Tuning an antibody against a helix-turn-helix DNA binding domain protein

The target is a helix-turn-helix DNA binding domain protein: MLGAGQGPSFANMSDSIGYVYVQVADKVEADIRAGRLPVGSRLPNERDMGSQYGVAHGTARRAVQELRDRGLVVTLPNKGTFVVEPPKA

The starting binder is an antibody Fv, with heavy-chain and light-chain variable domains: VH: EVQLVQSGAEVKKPGSSVKVSCKASGGTFRRYAISWVRQAPGQGLEWMGGIIPKFDATNYAQKFQGRVTITADESTSTAYMELSSLRSEDTAVYYCARPLSPWNIDLLTSWGQGTLVTVSS VL: NFMLTQPHSVSESPGKTVTISCTRSSGSIGTDHVYWYQQRPGSAPTTVIYRDIYRPSGVPDRFSGSIDSSSNSASLTISGLKTEDEADYYCQSIDSSTDGLVFGGGTKLTVL

The two are predicted to dock like this:
Amino acid sequence: MLGAGQGPSFANMSDSIGYVYVQVADKVEADIRAGRLPVGSRLPNERDMGSQYGVAHGTARRAVQELRDRGLVVTLPNKGTFVVEPPKA
Amino acid sequence: EVQLVQSGAEVKKPGSSVKVSCKASGGTFRRYAISWVRQAPGQGLEWMGGIIPKFDATNYAQKFQGRVTITADESTSTAYMELSSLRSEDTAVYYCARPLSPWNIDLLTSWGQGTLVTVSS
Amino acid sequence: NFMLTQPHSVSESPGKTVTISCTRSSGSIGTDHVYWYQQRPGSAPTTVIYRDIYRPSGVPDRFSGSIDSSSNSASLTISGLKTEDEADYYCQSIDSSTDGLVFGGGTKLTVL
Repeated sequence: MLGAGQGPSFANMSDSIGYVYVQVADKVEADIRAGRLPVGSRLPNERDMGSQYGVAHGTARRAVQELRDRGLVVTLPNKGTFVVEPPKA
Repeated sequence: EVQLVQSGAEVKKPGSSVKVSCKASGGTFRRYAISWVRQAPGQGLEWMGGIIPKFDATNYAQKFQGRVTITADESTSTAYMELSSLRSEDTAVYYCARPLSPWNIDLLTSWGQGTLVTVSS
Repeated sequence: NFMLTQPHSVSESPGKTVTISCTRSSGSIGTDHVYWYQQRPGSAPTTVIYRDIYRPSGVPDRFSGSIDSSSNSASLTISGLKTEDEADYYCQSIDSSTDGLVFGGGTKLTVL
């Protein structure tokens, strides 16, 4: 569960660890695997994710696409994006 | 690797409907999005819609809203696309496609062989 | 809602390099992943690039993808062109506002 005002900022992270959206996705993945974002949880909308992680709305959108590619979330049209059972690491 | 096997070619009259099937072999069916993409003769690829079977979560391209119905049967690992009120411009090869990863809706890595639907008087 | 625009055709000689562009009409190209497909006559498409720059297993390293934010475009570059590269190529992205797929119009590559 992403708390209001508790998300880390990725704006200052080095290019050596990849694109900012990948870094946001990595943090969300870690939260999912640690149980801080339980299976069935709804992710914040892209604007709220942007605020929580200190990134632009478009960066948050791309992080969600990355999380789908990793098999960690599912997007249900008109309902939102939800955490699914993660694949084994 | 998953194989997607589609039903055979069809010849239809204008105003009728067609229902194309797409049977998936290998792997868990219900967790994988199935998209339908068509290609008119000599034309490009056009996304029609898709479904995530576990949630019965459908999504249709605006152009086809109201004419297309996509369903899935988990017991047979088969997705269906039904297009109604057929017109001659609906003559196309219809493909089903899906990703290799569960829940992905972005990438189409596995494609069926295509089903030619010809709409003619 | 956006469109992806590709040149209708490109041609180049064997051994040379070709670049196929994919220009996004609204919103930033960097907002949504770009995928590239190769389609030979009579066959279903196959993936040659996913997530902007990555190659699936089995795709030669002479295929590469890139993003250019200044022109708001993605590109597929094929170096060391071979006659078997002659095909239609499509870019594709996702429209996060509808969660629908958007294909480019396609590019016919001729290898002379």

The site has two characters. Its helical part is largely charged and polar, presenting the target's Arg61, Arg62, Gln65, Glu66, Arg68 and Asp69, with Tyr21 nearby. Beside it, strands and loops offer a more hydrophobic patch made of Gly71, Val74, Leu76, Pro77 and Val84. Light-chain loops cover most of the helical part, while heavy-chain loops cover the patch and reach Arg68 and Asp69.

Residues are numbered sequentially along each chain. Every structure here, and every gain, loss or tie in binding, is computed rather than measured. Each mutant is built from and compared with the working design, meaning the best one so far.

1. The short version for light-chain I94L: likely no change in binding. In CDR-L3, the isoleucine rests against the target's Gln65, whereas leucine only grazes Arg68. Nearby, light-chain Ser96 switches its hydrogen bond from the target's Gln65 to Arg61, and some packing elsewhere is lost. The isoleucine's particular shape seems to matter little, and the starting sequence remains the working design.

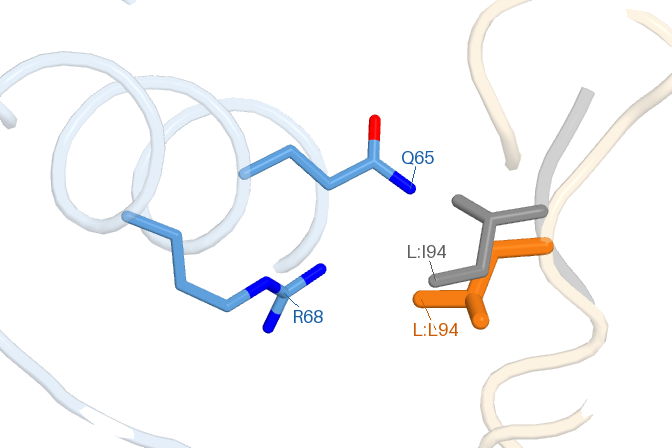
Light-chain I94L is shown with the old side chain in gray, the new one in orange and target residues Gln65 and Arg68 in blue. In every panel, a dashed line is a polar contact in that particular model; some don't hold up in repeat predictions, and the text doesn't count them.

2. The binder bearing heavy-chain W103P and light-chain T31D is predicted to perform like the working design. Proline meets the same target residues as tryptophan, namely Gly71, Val74 and Val84, while the aspartate adds a salt bridge to Arg61 and contact with Gly58. Heavy-chain Ile105 loses its hold on the target's Arg68. This pair alone cannot tell us whether both mutations are neutral or whether they cancel, and the mutant is set aside.

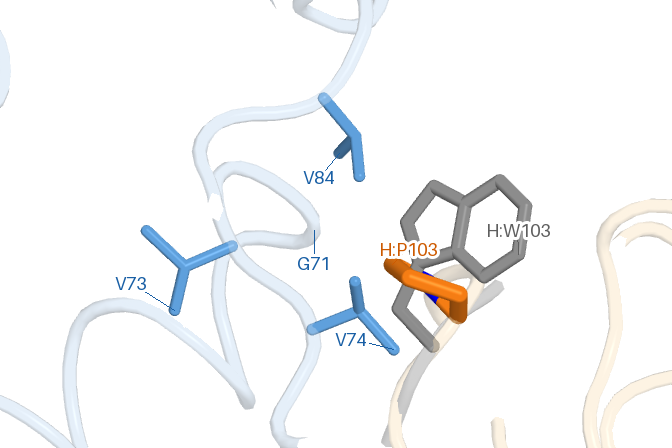
Heavy-chain W103P is shown with target residues Gly71, Val73, Val74 and Val84.

3. Now, when it comes to heavy-chain D106G, predicted binding gets far worse. This CDR-H3 aspartate forms a salt bridge with the target's Arg68, despite lying near the like-charged Asp69. With glycine, the complex cannot be modelled reliably. Losing the charge pair is a plausible cause, and glycine may also loosen the loop. The aspartate stays.

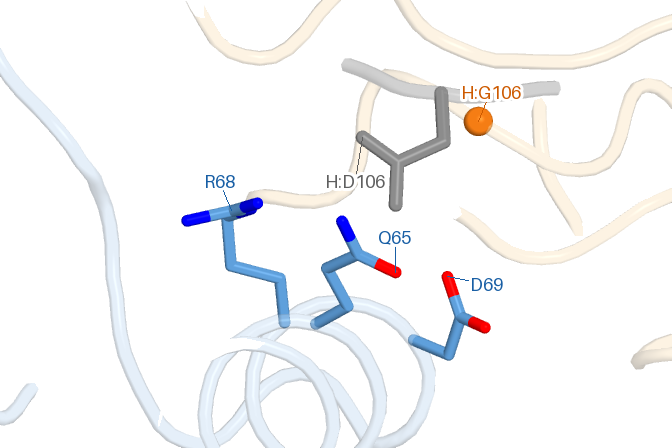
Heavy-chain D106G is shown with target residues Gln65, Arg68 and Asp69.

4. If light-chain D52R is made, binding is likely to be much poorer. The original CDR-L2 aspartate pairs with the target's Arg62, and the mutant has no trustworthy bound arrangement to inspect. Reversing the charge presumably turns attraction into repulsion while adding bulk, so the working design keeps its aspartate.

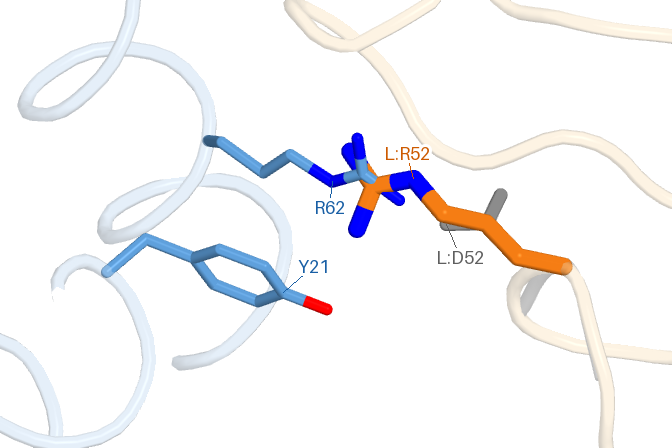
Light-chain D52R is laid onto the earlier design's pose, beside target residues Tyr21 and Arg62.

5. The computed verdict on light-chain T31D alone is improved binding. Threonine in CDR-L1 simply leans on the target's Arg61. Aspartate keeps that contact, adds a salt bridge to it and reaches Gly58, which apparently outweighs some lost light-chain contacts with the target's Gln65. This suggests that the heavy-chain proline in mutant 2 offsets a useful charge pair. Light-chain T31D joins the working design.

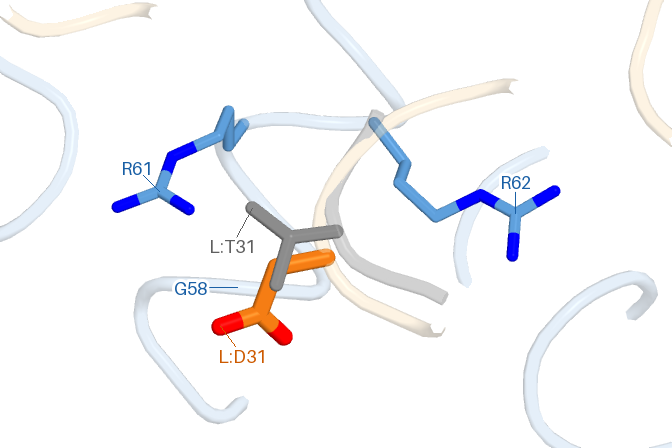
Light-chain T31D is shown with target residues Gly58, Arg61 and Arg62.

6. The short version for light-chain S96Y: likely worse binding. Serine in CDR-L3 sits against the target's Arg61, while tyrosine spreads across Arg61, Gln65 and Arg68 and hydrogen bonds to the last two. These richer contacts do not explain the decline. Fitting a large ring among polar groups may carry a cost in crowding or displaced water. Serine stays.

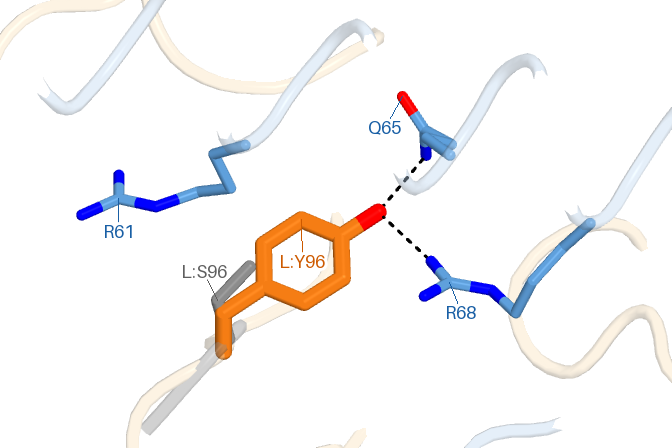
Light-chain S96Y is shown with target residues Arg61, Gln65 and Arg68.

7. The binder bearing heavy-chain N104H is predicted to underperform the working design by a wide margin. The CDR-H3 asparagine hydrogen bonds to the target's Asp69, and with histidine the antibody cannot be placed with confidence. Histidine can donate hydrogen bonds too, but its ring probably cannot reproduce the fit of the smaller amide. The mutation is dropped.

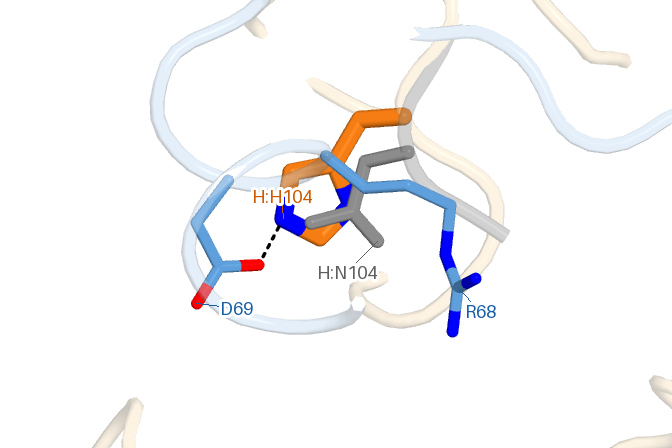
Heavy-chain N104H is shown with target residues Arg68 and Asp69.

8. When it comes to light-chain S96T, predicted binding stays about where it was. Threonine keeps serine's contact with the target's Arg61 and adds a hydrogen bond to it, with no clear benefit. Taken with the tyrosine result, this suggests that the position accepts a small hydroxyl side chain more readily than a bulky one. The working design retains serine.

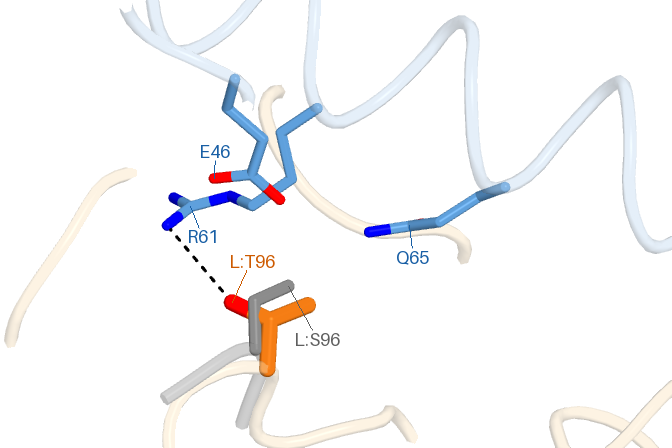
Light-chain S96T is shown with target residues Glu46, Arg61 and Gln65.

9. If light-chain D52E is made, binding is likely to be poorer. Glutamate preserves the salt bridge with the target's Arg62, but contacts change elsewhere. Although some new packing appears, heavy-chain Ile105 comes away from the target's Arg68, and heavy-chain Asp106 ends up near the negative charge of the target's Asp69. The extra methylene may nudge the interface out of its preferred fit, so length seems to count as well as charge. Aspartate stays.

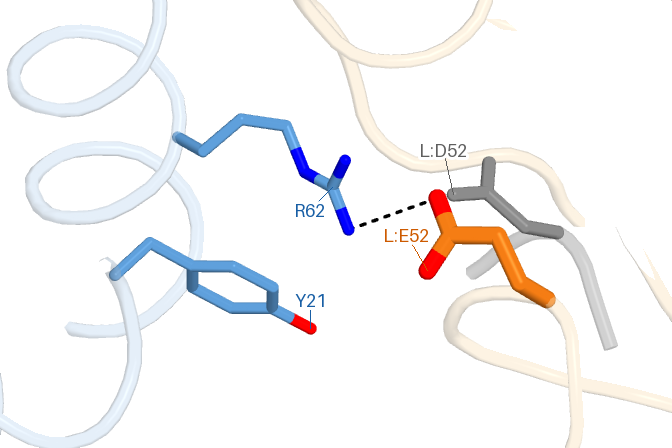
Light-chain D52E is shown with target residues Tyr21 and Arg62.

10. The modelled verdict on heavy-chain L107H is improved binding. Leucine at this CDR-H3 position has no consistent contact with the target, and histidine only brushes its Asp69. Heavy-chain Ile105 also gains contact with the target's Thr75. A polar side chain may suit the acidic neighbor or help settle the loop, though such light contact leaves the cause uncertain. The mutation is carried forward.

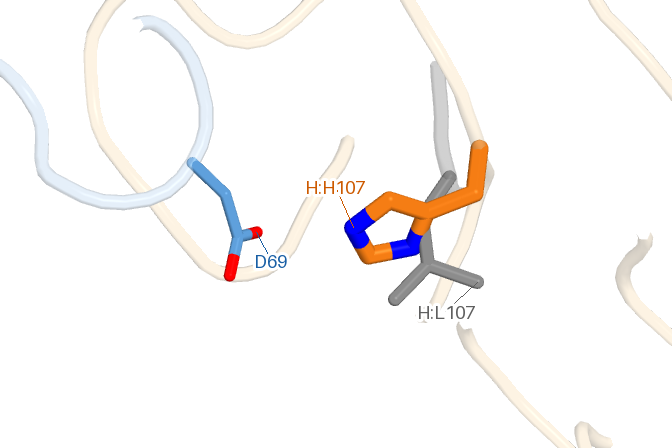
Heavy-chain L107H is shown with target residue Asp69.

11. The short version for heavy-chain N59R: likely much worse binding. Both side chains reach from CDR-H2 to the target's Pro77, but with arginine the antibody sits differently. Heavy-chain Ile105 loses the target's Arg68 and Thr75, and light-chain Asp31 loses its packing against the target's Arg61. Accommodating a long, charged residue here appears to disturb both chains. Asparagine stays.

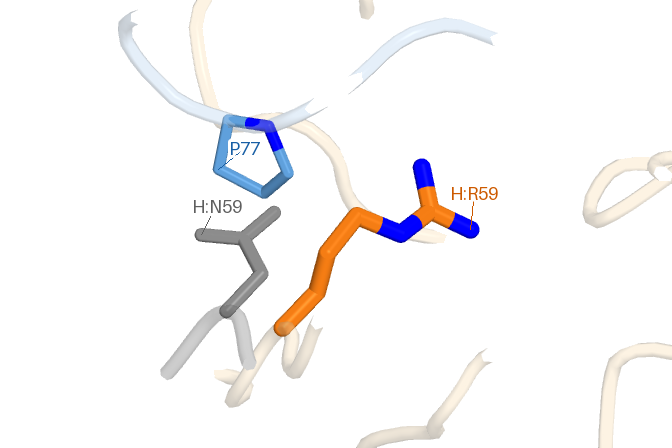
Heavy-chain N59R is shown with target residue Pro77.

12. The binder bearing heavy-chain S101F is expected to underperform the working design. The CDR-H3 serine hydrogen bonds to the backbone of the target's Asp69. Phenylalanine can only lie against that residue, and light-chain Asp31 again loses packing with the target's Arg61. Giving up a hydrogen bond to put a greasy ring beside an acid looks like a poor trade, and serine is kept.

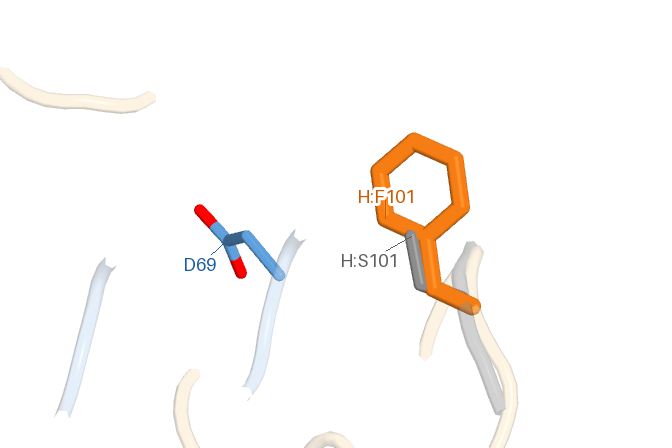
Heavy-chain S101F is shown with target residue Asp69.

13. Now, when it comes to heavy-chain P102T together with light-chain H33M, predicted binding gets better. The threonine, like the proline before it, only skims the target's Arg68 and Gly71. In CDR-L1, methionine keeps histidine's packing with the target's Tyr21 and Gln65 and its backbone hydrogen bond to Gln65, and extends to Glu66. That added reach may help, but this mutant cannot separate the two effects. Both mutations enter the working design.

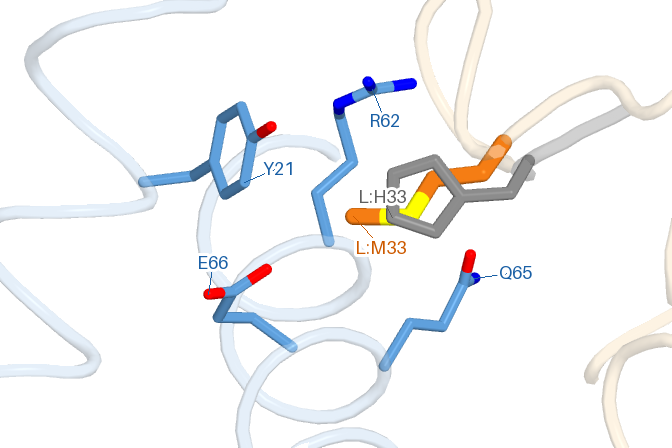
Light-chain H33M is shown with target residues Tyr21, Arg62, Gln65 and Glu66.

14. If light-chain M33H is made, restoring histidine while heavy-chain Thr102 remains, binding is likely to be poorer. Histidine hydrogen bonds to the target's Arg62 and still meets Tyr21, but gives up the packing with Gln65 and Glu66. This isolates a benefit from methionine, perhaps because its flexible side chain follows the helical surface more closely. Whether the threonine helps is still open. Methionine stays.

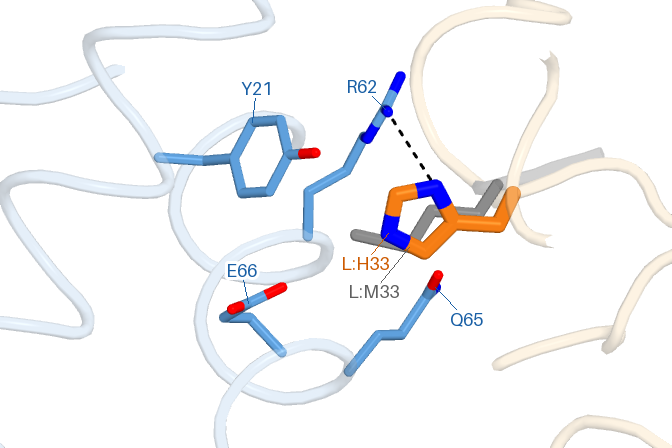
Light-chain M33H is shown with target residues Tyr21, Arg62, Gln65 and Glu66.

15. The predicted verdict on heavy-chain W103Y is essentially unchanged binding. Tyrosine covers the target's Val74 and Val84 as tryptophan does but leaves Gly71, and heavy-chain Ile105 parts from the target's Thr75. Either aromatic ring seems able to shield the two valines. With no clear gain, the working design keeps tryptophan.

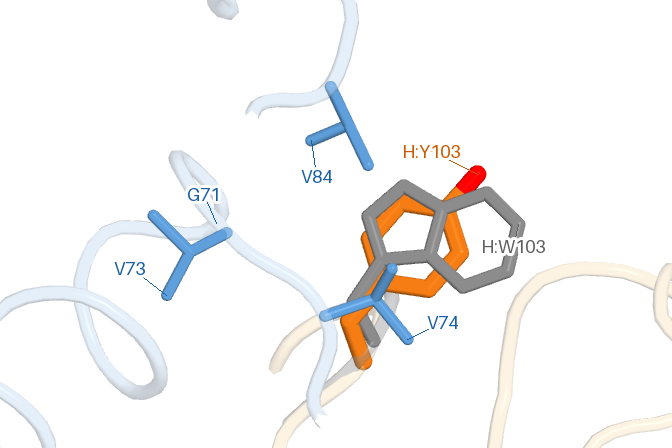
Heavy-chain W103Y is shown with target residues Gly71, Val73, Val74 and Val84.

16. The short version for heavy-chain F55I: likely worse binding. The CDR-H2 phenylalanine lies against the target's Val74 and Leu76, which isoleucine hardly reaches. The antibody shifts, and heavy-chain Ile105 loses contact with the target's Thr75. Being hydrophobic is apparently not enough here without the ring's reach and broad face. Phenylalanine stays.

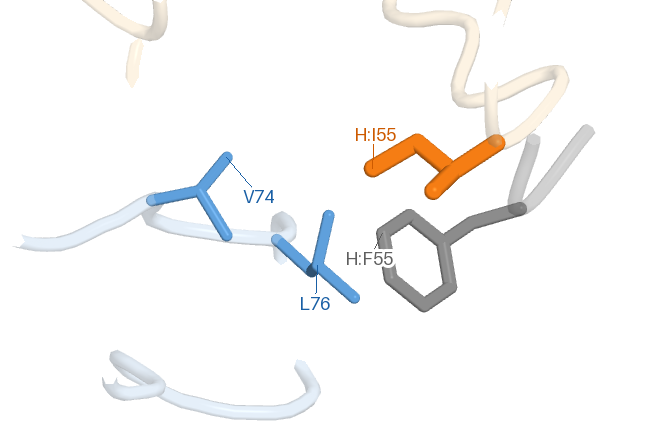
Heavy-chain F55I is shown with target residues Val74 and Leu76.

The best design overall is mutant 13, which carries heavy-chain P102T and L107H with light-chain T31D and H33M. It is predicted to bind far better than the starting antibody, and its interface is modelled with confidence.

Its sequence is: VH: EVQLVQSGAEVKKPGSSVKVSCKASGGTFRRYAISWVRQAPGQGLEWMGGIIPKFDATNYAQKFQGRVTITADESTSTAYMELSSLRSEDTAVYYCARPLSTWNIDHLTSWGQGTLVTVSS VL: NFMLTQPHSVSESPGKTVTISCTRSSGSIGDDMVYWYQQRPGSAPTTVIYRDIYRPSGVPDRFSGSIDSSSNSASLTISGLKTEDEADYYCQSIDSSTDGLVFGGGTKLTVL

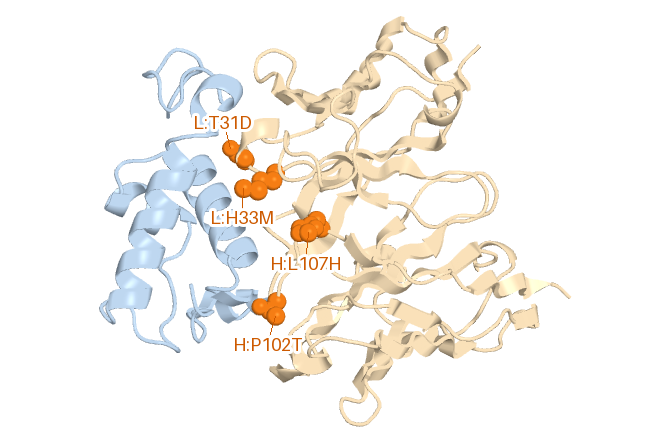
The whole final complex is shown with the target in pale blue, the binder in pale orange and the side chains that differ from the start as orange spheres.

So what does this target want? Along the helical surface, the predictions favor aspartates facing its arginines: light-chain Asp31 and Asp32 for the target's Arg61, light-chain Asp52 for its Arg62, and heavy-chain Asp106 for its Arg68. Light-chain Arg51 supplies the opposite charge for the target's Glu66 and Asp69, though no mutant tests it. Compact hydrogen bond donors, heavy-chain Ser101 and Asn104, suit the target's Asp69, with histidine preferred to leucine nearby at heavy-chain position 107.

For packing, the predictions favor light-chain Met33 across the target's Tyr21, Gln65 and Glu66, and aromatic rings over the hydrophobic patch: phenylalanine at heavy-chain position 55, and tryptophan or tyrosine at heavy-chain position 103. They argue against removing the acid at heavy-chain position 106, lengthening or reversing the one at light-chain position 52, and placing bulky residues at heavy-chain positions 59, 101 and 104 or light-chain position 96, even where the larger side chain would touch more of the target.